The chemical problem at this site is to cover a stretch of oily helical surface while also suiting the hydroxyls and charged side chains scattered through and around it. The target is a DUF3231 domain-containing protein from Bacillaceae, and the binder is an 80-residue minibinder that meets it with two helices.

Target sequence: MCNKNDEKNTISSSELGTLWLTYQEKTLILRVLEYFIAKADDQHAMNIMGGCWQELDHYVMQMEKIFESEGAAIPKGFTKKDVHLEAPKLYDNGFDIMFLRILKEVSCTSYKFNCLKL

Starting binder: MSPQEEAMITILGILLFLMEIKKAMMKLVKKLREVRERGKSEENKKEIKEIEEELEEVKEEAEKQLKKGKKQINYIFKNN

Backbone model:
Amino acid sequence: MCNKNDEKNTISSSELGTLWLTYQEKTLILRVLEYFIAKADDQHAMNIMGGCWQELDHYVMQMEKIFESEGAAIPKGFTKKDVHLEAPKLYDNGFDIMFLRILKEVSCTSYKFNCLKL
Amino acid sequence: MSPQEEAMITILGILLFLMEIKKAMMKLVKKLREVRERGKSEENKKEIKEIEEELEEVKEEAEKQLKKGKKQINYIFKNN
């Protein structure tokens, strides 16, 4: 028996391709957030970025569930091997929040970092 | 340019690239739906095949560029 009863929630192979791209984008942003959090020396910035990370991680997990429900392999994406937490801090204070605001504006995704409503 | 700036510019470049590819793929998917709604003529079947081939080519190029981007990011961080 085919899964036609779930067809309204089923996406086409072409739509899986666009989801694949979104997965790459969001997992990269997660790695950027992890690096920023590891280097943050301001508790307020850490709290904001931590909230952003949690919201985005949840969205990524939802995408993984969609891949699994379609019988597709979960893409590799950008993983922990793609972040270098031991590297020196690459920026001055405030840059991390500014960079994340730029990413929000240029991403053209519907996802919003609610924690950046400052 | 410092290595720090190079790393962040590379990351932003990858994200902008992914955004442009996603726009292109979404446009092709929309076109594919429109052709499918026209019916199952042999002309429409040919056009569907051409669009599906273009989607696969776009995905393959995206995968290639992501692999290069990952290598560049890792190189920048490892050498600093």
């Amino acid at each position: 028996m085919c899964n036609k009863n779930d067809e309204k929630n089923t996406i086409s192979s072409s739509e899986l391709g666009t989801l694949w791209l979104t997965y790459q984008e969001k997992t990269l942003i997660l790695r950027v957030l992890e690096y920023f959090i590891a280097k943050a020396d301001d508790q307020h910035a850490m709290n904001i970025m931590g909230g952003c990370w949690q919201e985005l991680d949840h969205y990524v997990m939802q995408m993984e569930k969609i891949f699994e429900s379609e019988g597709a392999a979960i893409p590799k994406g950008f993983t922990k091997k793609d972040v270098h937490l031991e590297a020196p801090k690459l920026y001055d204070n405030g840059f991390d929040i500014m960079f994340l605001r730029i990413l929000k504006e240029v991403s053209c995704t519907s996802y919003k970092f609610n924690c950046l409503k400052l | 340019m410092s290595p720090q700036e190079e790393a962040m510019i590379t990351i932003l470049g990858i994200l902008l690239f992914l955004m442009e590819i996603k726009k292109a793929m979404m446009k092709l998917v929309k076109k594919l739906r429109e052709v499918r709604e026209r019916g199952k003529s042999e002309e429409n079947k040919k056009e569907i095949k051409e669009i599906e081939e273009e989607l696969e080519e776009v995905k393959e190029e995206a995968e290639k560029q992501l692999k290069k981007g990952k290598k560049q990011i890792n190189y920048i961080f490892k050498n600093n």

All structures and outcomes here are computed rather than measured, with each effect coming from a comparison of predicted interfaces. Every step mutates the binder, working from the running best, which at first is the starting design.

## Step 1

Q: How does predicted binding shift, if at all, with M to W at position 19 and I to A at position 73?

A: It shifts downward. W19 hydrogen-bonds to the backbone of target V106 but loses methionine's packing on S107 and C108. A73 gives up a faint contact with target D82. Either mutation could be responsible, and neither is kept.

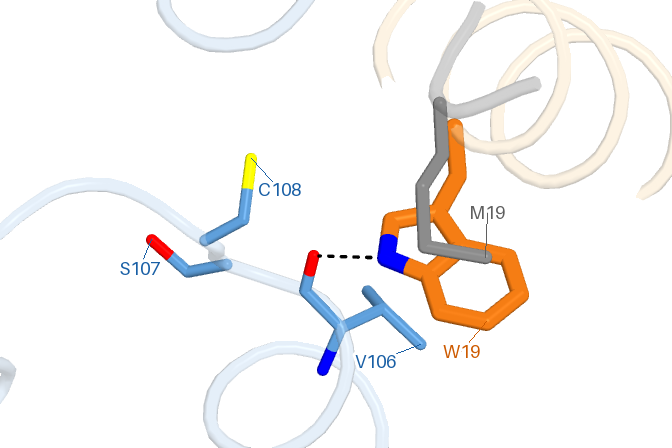
M to W at position 19, with the old side chain gray, the new one orange, and target V106, S107 and C108 blue. Each close-up shows one of several predicted models, with close polar atoms joined by dashes; the text counts only contacts that most of the models share.

## Step 2

Q: Is the variant with K to A at position 23 predicted to bind more strongly than the running best?

A: No, about equally. Neither side chain makes lasting contact with the target, which probably explains the indifference. K23 stays.

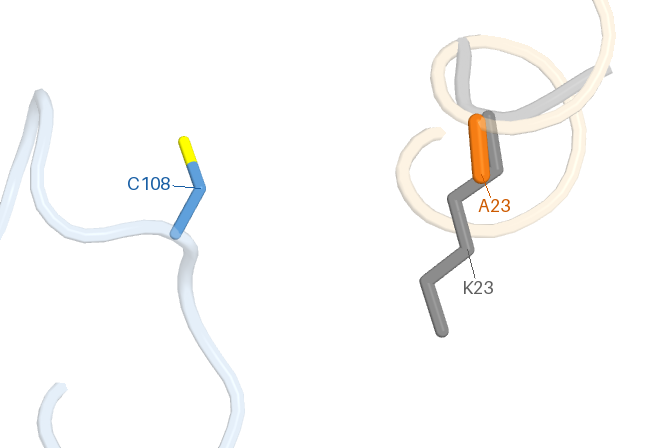
K to A at position 23, with target C108.

## Step 3

Q: Do L to I at position 12 and F to I at position 77 weaken modelled binding?

A: Yes, it is weaker. Position 12 still rests on target F99, but where F77 spans target Y35, H84, A87 and L90, I77 reaches only H84. Losing the broad ring is a plausible cause, though the mutations are not tested separately. Both are dropped.

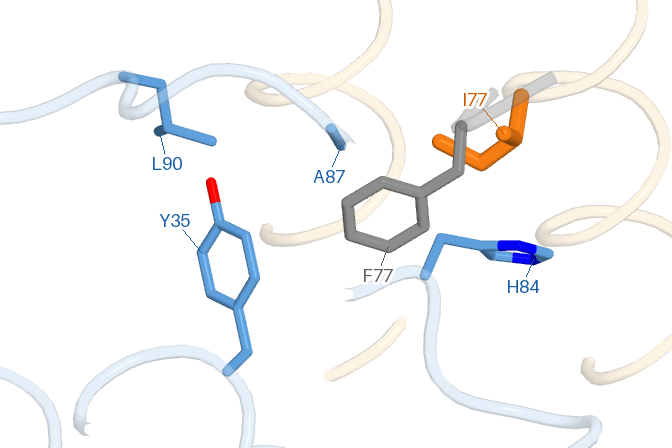
F to I at position 77, with target Y35, H84, A87 and L90.

## Step 4

Q: Would K to M at position 70 be expected to compromise the binder's hold?

A: Yes, severely, so K70 stays. The lysine lies against target F78, forms a salt bridge with D82 and hydrogen-bonds to the backbone of G77. Methionine can make neither polar bond, which may explain the loss, but the variant cannot be placed reliably on the target.

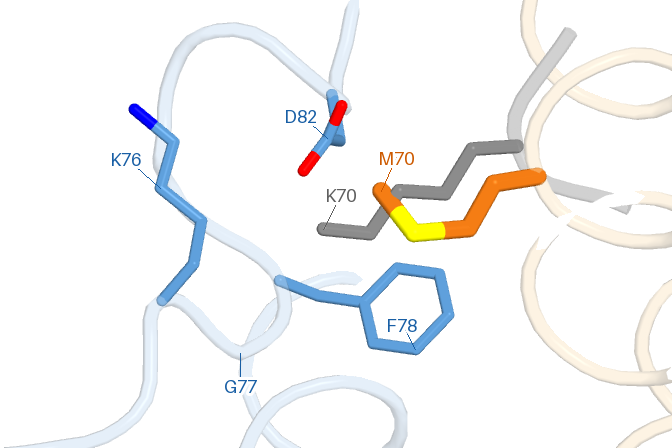
K to M at position 70, with target K76, G77, F78 and D82.

## Step 5

Q: If we change L to E at position 32, do we lose predicted affinity?

A: No, we gain it. Leucine only grazes target S14, whereas glutamate hydrogen-bonds to it, so a polar partner seems to suit this serine. Binder L18 also picks up target L21. This variant becomes the running best.

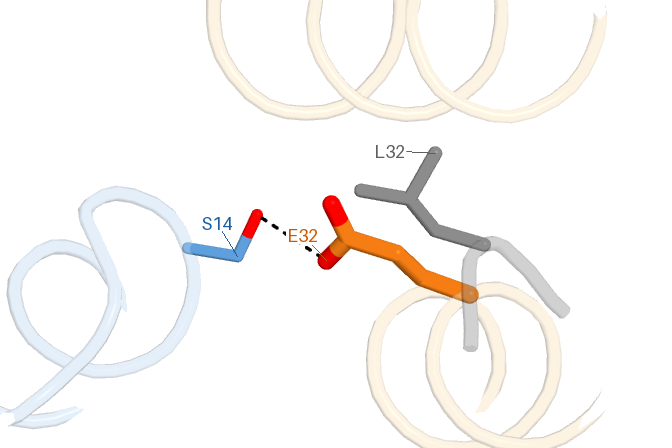
L to E at position 32, with target S14.

## Step 6

Q: Which way, if any, does computed binding move with I to F at position 11?

A: It moves downward. F11 keeps target L28 and V32 and adds F99, but binder M8 loses its own contact with F99. The larger ring may simply displace a useful neighbour. I11 stays.

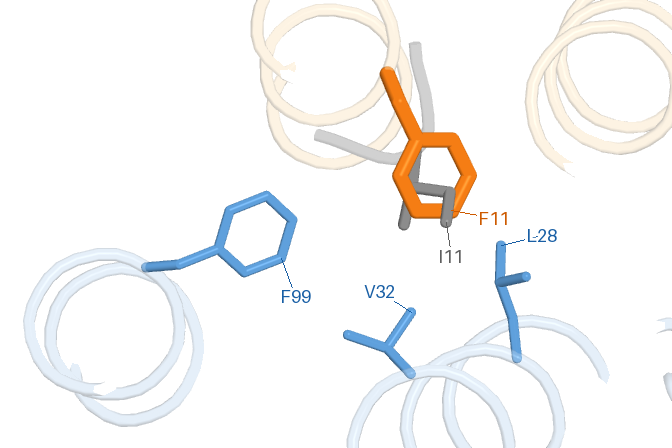
I to F at position 11, with target L28, V32 and F99.

## Step 7

Q: Do E to R at position 5 and L to D at position 55 give a stronger predicted binder?

A: No, a roughly equivalent one. D55 adds hydrogen bonds to target S13 and S14, while R5 loses glutamate's contact with target Y91 and only brushes L90. The effects may cancel, or both may be small. Neither mutation is kept.

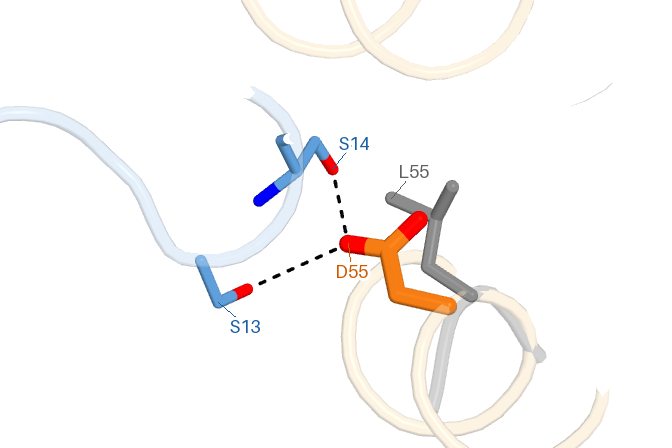
L to D at position 55, with target S13 and S14.

## Step 8

Q: Does L to R at position 18 make this a weaker binder in the model?

A: Yes, far weaker, and L18 stays. Leucine fits against target L21, Q24 and E25. Although that glutamate might seem to invite arginine, a long, charged side chain probably fits poorly here. The variant has no dependable modelled position to confirm this.

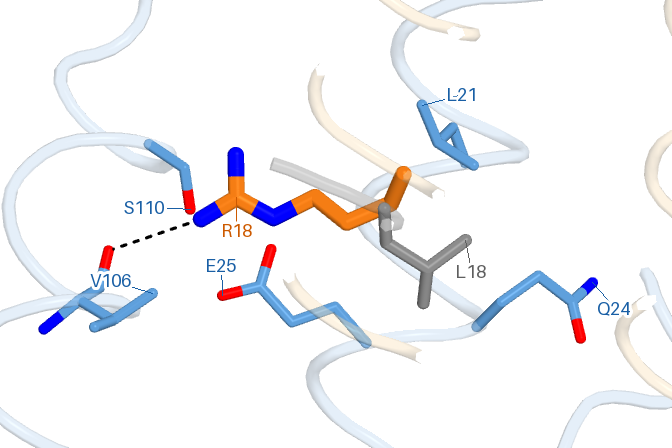
L to R at position 18, with target L21, Q24 and E25.

## Step 9

Q: Is F to R at position 77 predicted to loosen the binder's grip?

A: Yes, greatly. Arginine keeps target H84 but loses A87, and binder N74 loses its hydrogen bond to H84. Together with step 3, this suggests that the target loop prefers a broad, uncharged ring. F77 stays.

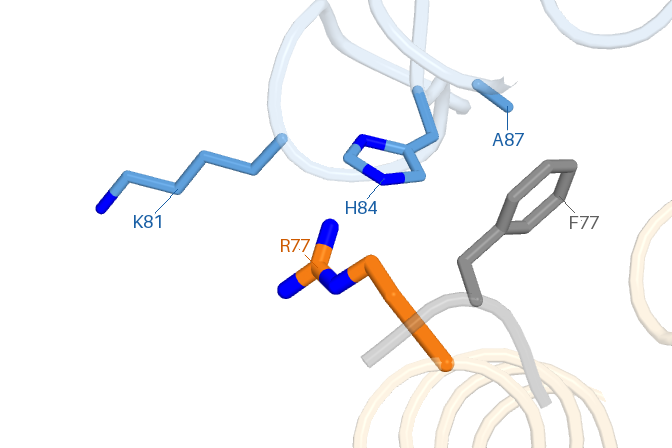
F to R at position 77, with target K81, H84 and A87.

## Step 10

Q: If we change L to V at position 55, does computed affinity fall?

A: No, it rises a great deal. Both side chains touch target S14, but binder E32 now also bonds to that serine's backbone. Binder K22 gains target T18 and binder V29 gains target E15, while binder L18 loses target L21. The smaller valine may let this end settle better, although similar gains in step 7 bring no benefit, so contacts explain only part of the result. V55 joins E32 in the running best.

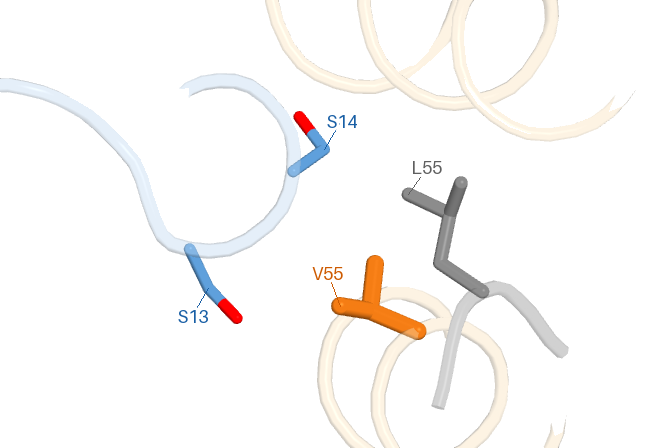
L to V at position 55, with target S13 and S14.

## Step 11

Q: How does modelled binding respond to I to K at position 21?

A: It hardly shifts. Lysine still lies against target L21, presumably using the hydrocarbon part of its side chain as isoleucine does. I21 stays.

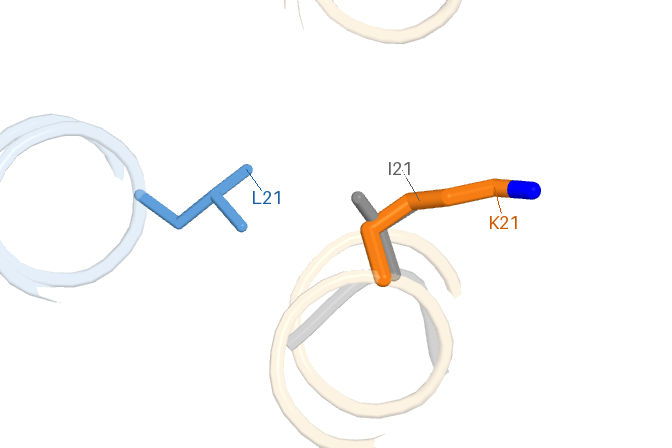
I to K at position 21, with target L21.

## Step 12

Q: Are M to E at position 19 and E to F at position 63 expected to strengthen binding?

A: No, it is about the same. E19 hydrogen-bonds to the backbone of target C108 but sits near the like charge of target E25, possibly an even trade. F63 rests on target W20 just as glutamate does. Neither mutation is kept.

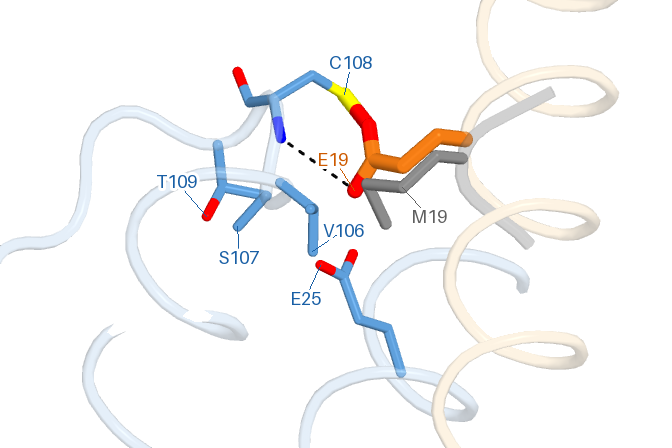
M to E at position 19, with target E25, S107 and C108.

## Step 13

Q: Does K to R at position 22 weaken predicted binding?

A: No, it is essentially unchanged. Arginine preserves the hydrogen bond to target T22 and the salt bridge with E25, which seem to matter more than the lost contact with T18. K22 stays.

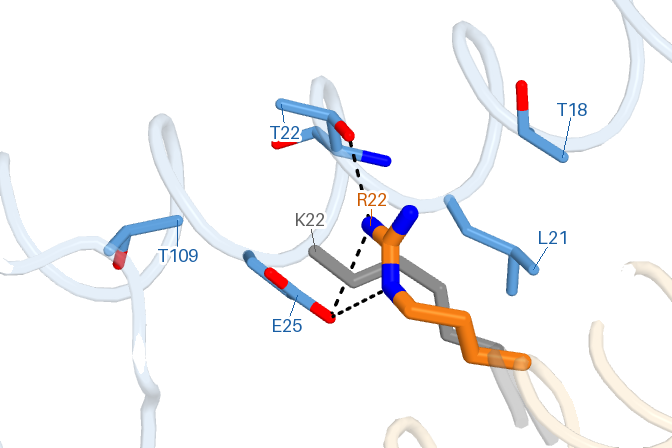
K to R at position 22, with target T18, L21, T22 and E25.

## Step 14

Q: Would K to A at position 22 compromise the modelled hold on the target?

A: Yes, it would. Alanine scarcely reaches target L21 and loses T18, along with the bonds to T22 and E25. Since arginine is tolerated, the position appears to need a long, positive side chain. K22 stays.

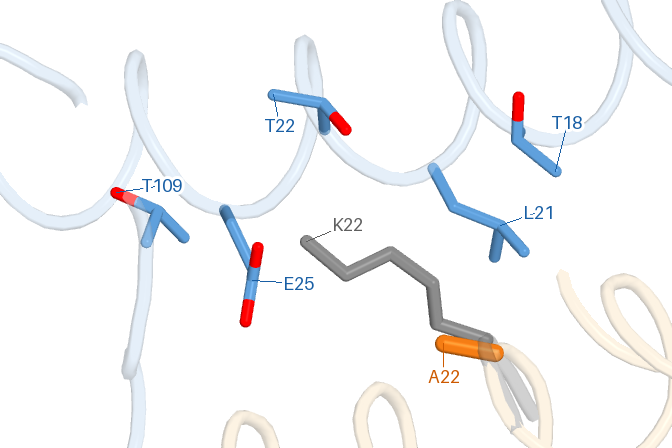
K to A at position 22, with target T18, L21, T22 and E25.

## Step 15

Q: If we change L to Y at position 15 and E to K at position 32, do we lose predicted affinity?

A: Yes, it falls sharply. Y15 keeps leucine's partners, adds target V106 and S107, and hydrogen-bonds to E25. K32 still bonds to target S14, but no longer to its backbone. Crowding by tyrosine or the charge reversal could be to blame, and the contacts do not settle which. Both mutations are dropped.

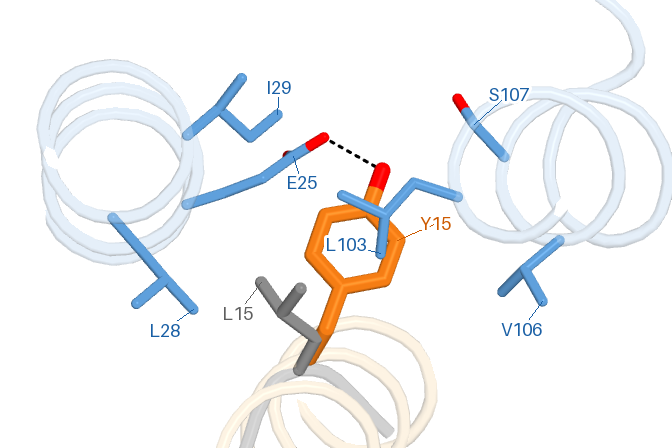
L to Y at position 15, with target E25, L28, I29, L103, V106 and S107.

## Step 16

Q: What happens to computed binding with A to L at position 7?

A: It shifts upward. Alanine has no lasting target contact, and leucine only skims target Y35. Elsewhere, binder F77 gains target L90 and binder M19 gains target V106, while binder M8 loses target F36. The benefit may therefore be indirect. L7 is carried forward.

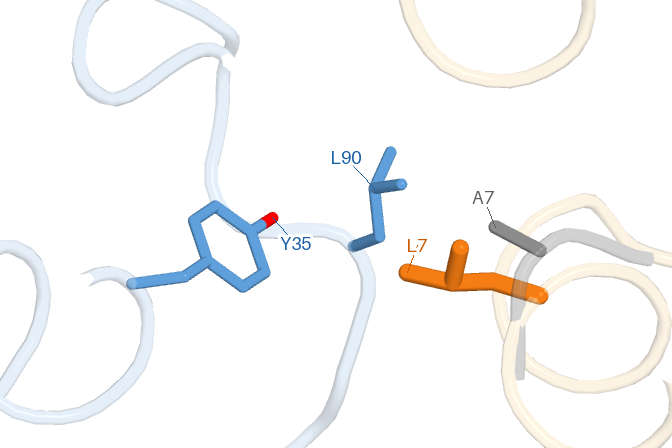
A to L at position 7, with target Y35 and L90.

## Step 17

Q: Is the variant with M to R at position 19 and I to L at position 73 a stronger predicted binder than the running best?

A: Yes, stronger, and both mutations are kept. R19 trades packing on target V106 for glancing contacts with E105 and V106, while L73, like isoleucine, grazes target L28, F78 and D82. These contacts explain little. The gain may arise elsewhere: binder Q4 forms a backbone hydrogen bond with target L90, and binder L16 and F77 gain target V106 and V83, respectively. Neither mutation can be credited alone.

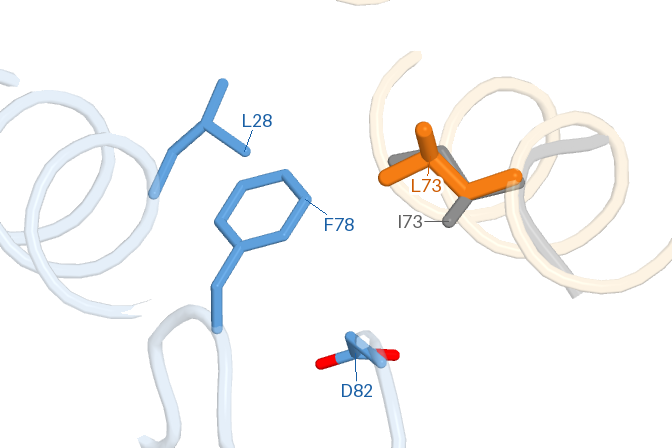
I to L at position 73, with target L28, F78 and D82.

## What the target wants

The overall best is the design from step 17, carrying L7, R19, E32, V55 and L73. It is predicted to bind far better than the start, with a confidently modelled interface.

Final binder: MSPQEELMITILGILLFLREIKKAMMKLVKKEREVRERGKSEENKKEIKEIEEEVEEVKEEAEKQLKKGKKQLNYIFKNN

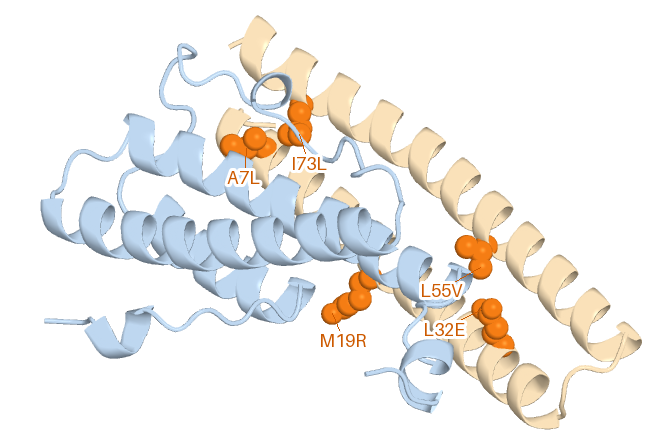
The final complex, with the target pale blue, the binder pale orange and side chains that differ from the start as orange spheres.

The predictions favor a nonpolar stripe of binder M8, I11, L12, L15 and L18 along the target's helices, with an aromatic ring at position 77 against the loop bearing target H84 and A87. They also favor long, positive side chains at binder positions 22 and 70, paired with target E25 and D82. Near target S14, they prefer a hydrogen-bonding glutamate at position 32 and a compact valine at 55. Leucine is preferred to alanine at 7, while positions 21 and 23 tolerate the mutations tried.

The predictions disfavor arginine at 18 or 77, removal of the charge at 22 or 70, and aromatic bulk at 11 and possibly 15. A side chain that touches more of this target does not necessarily improve predicted binding.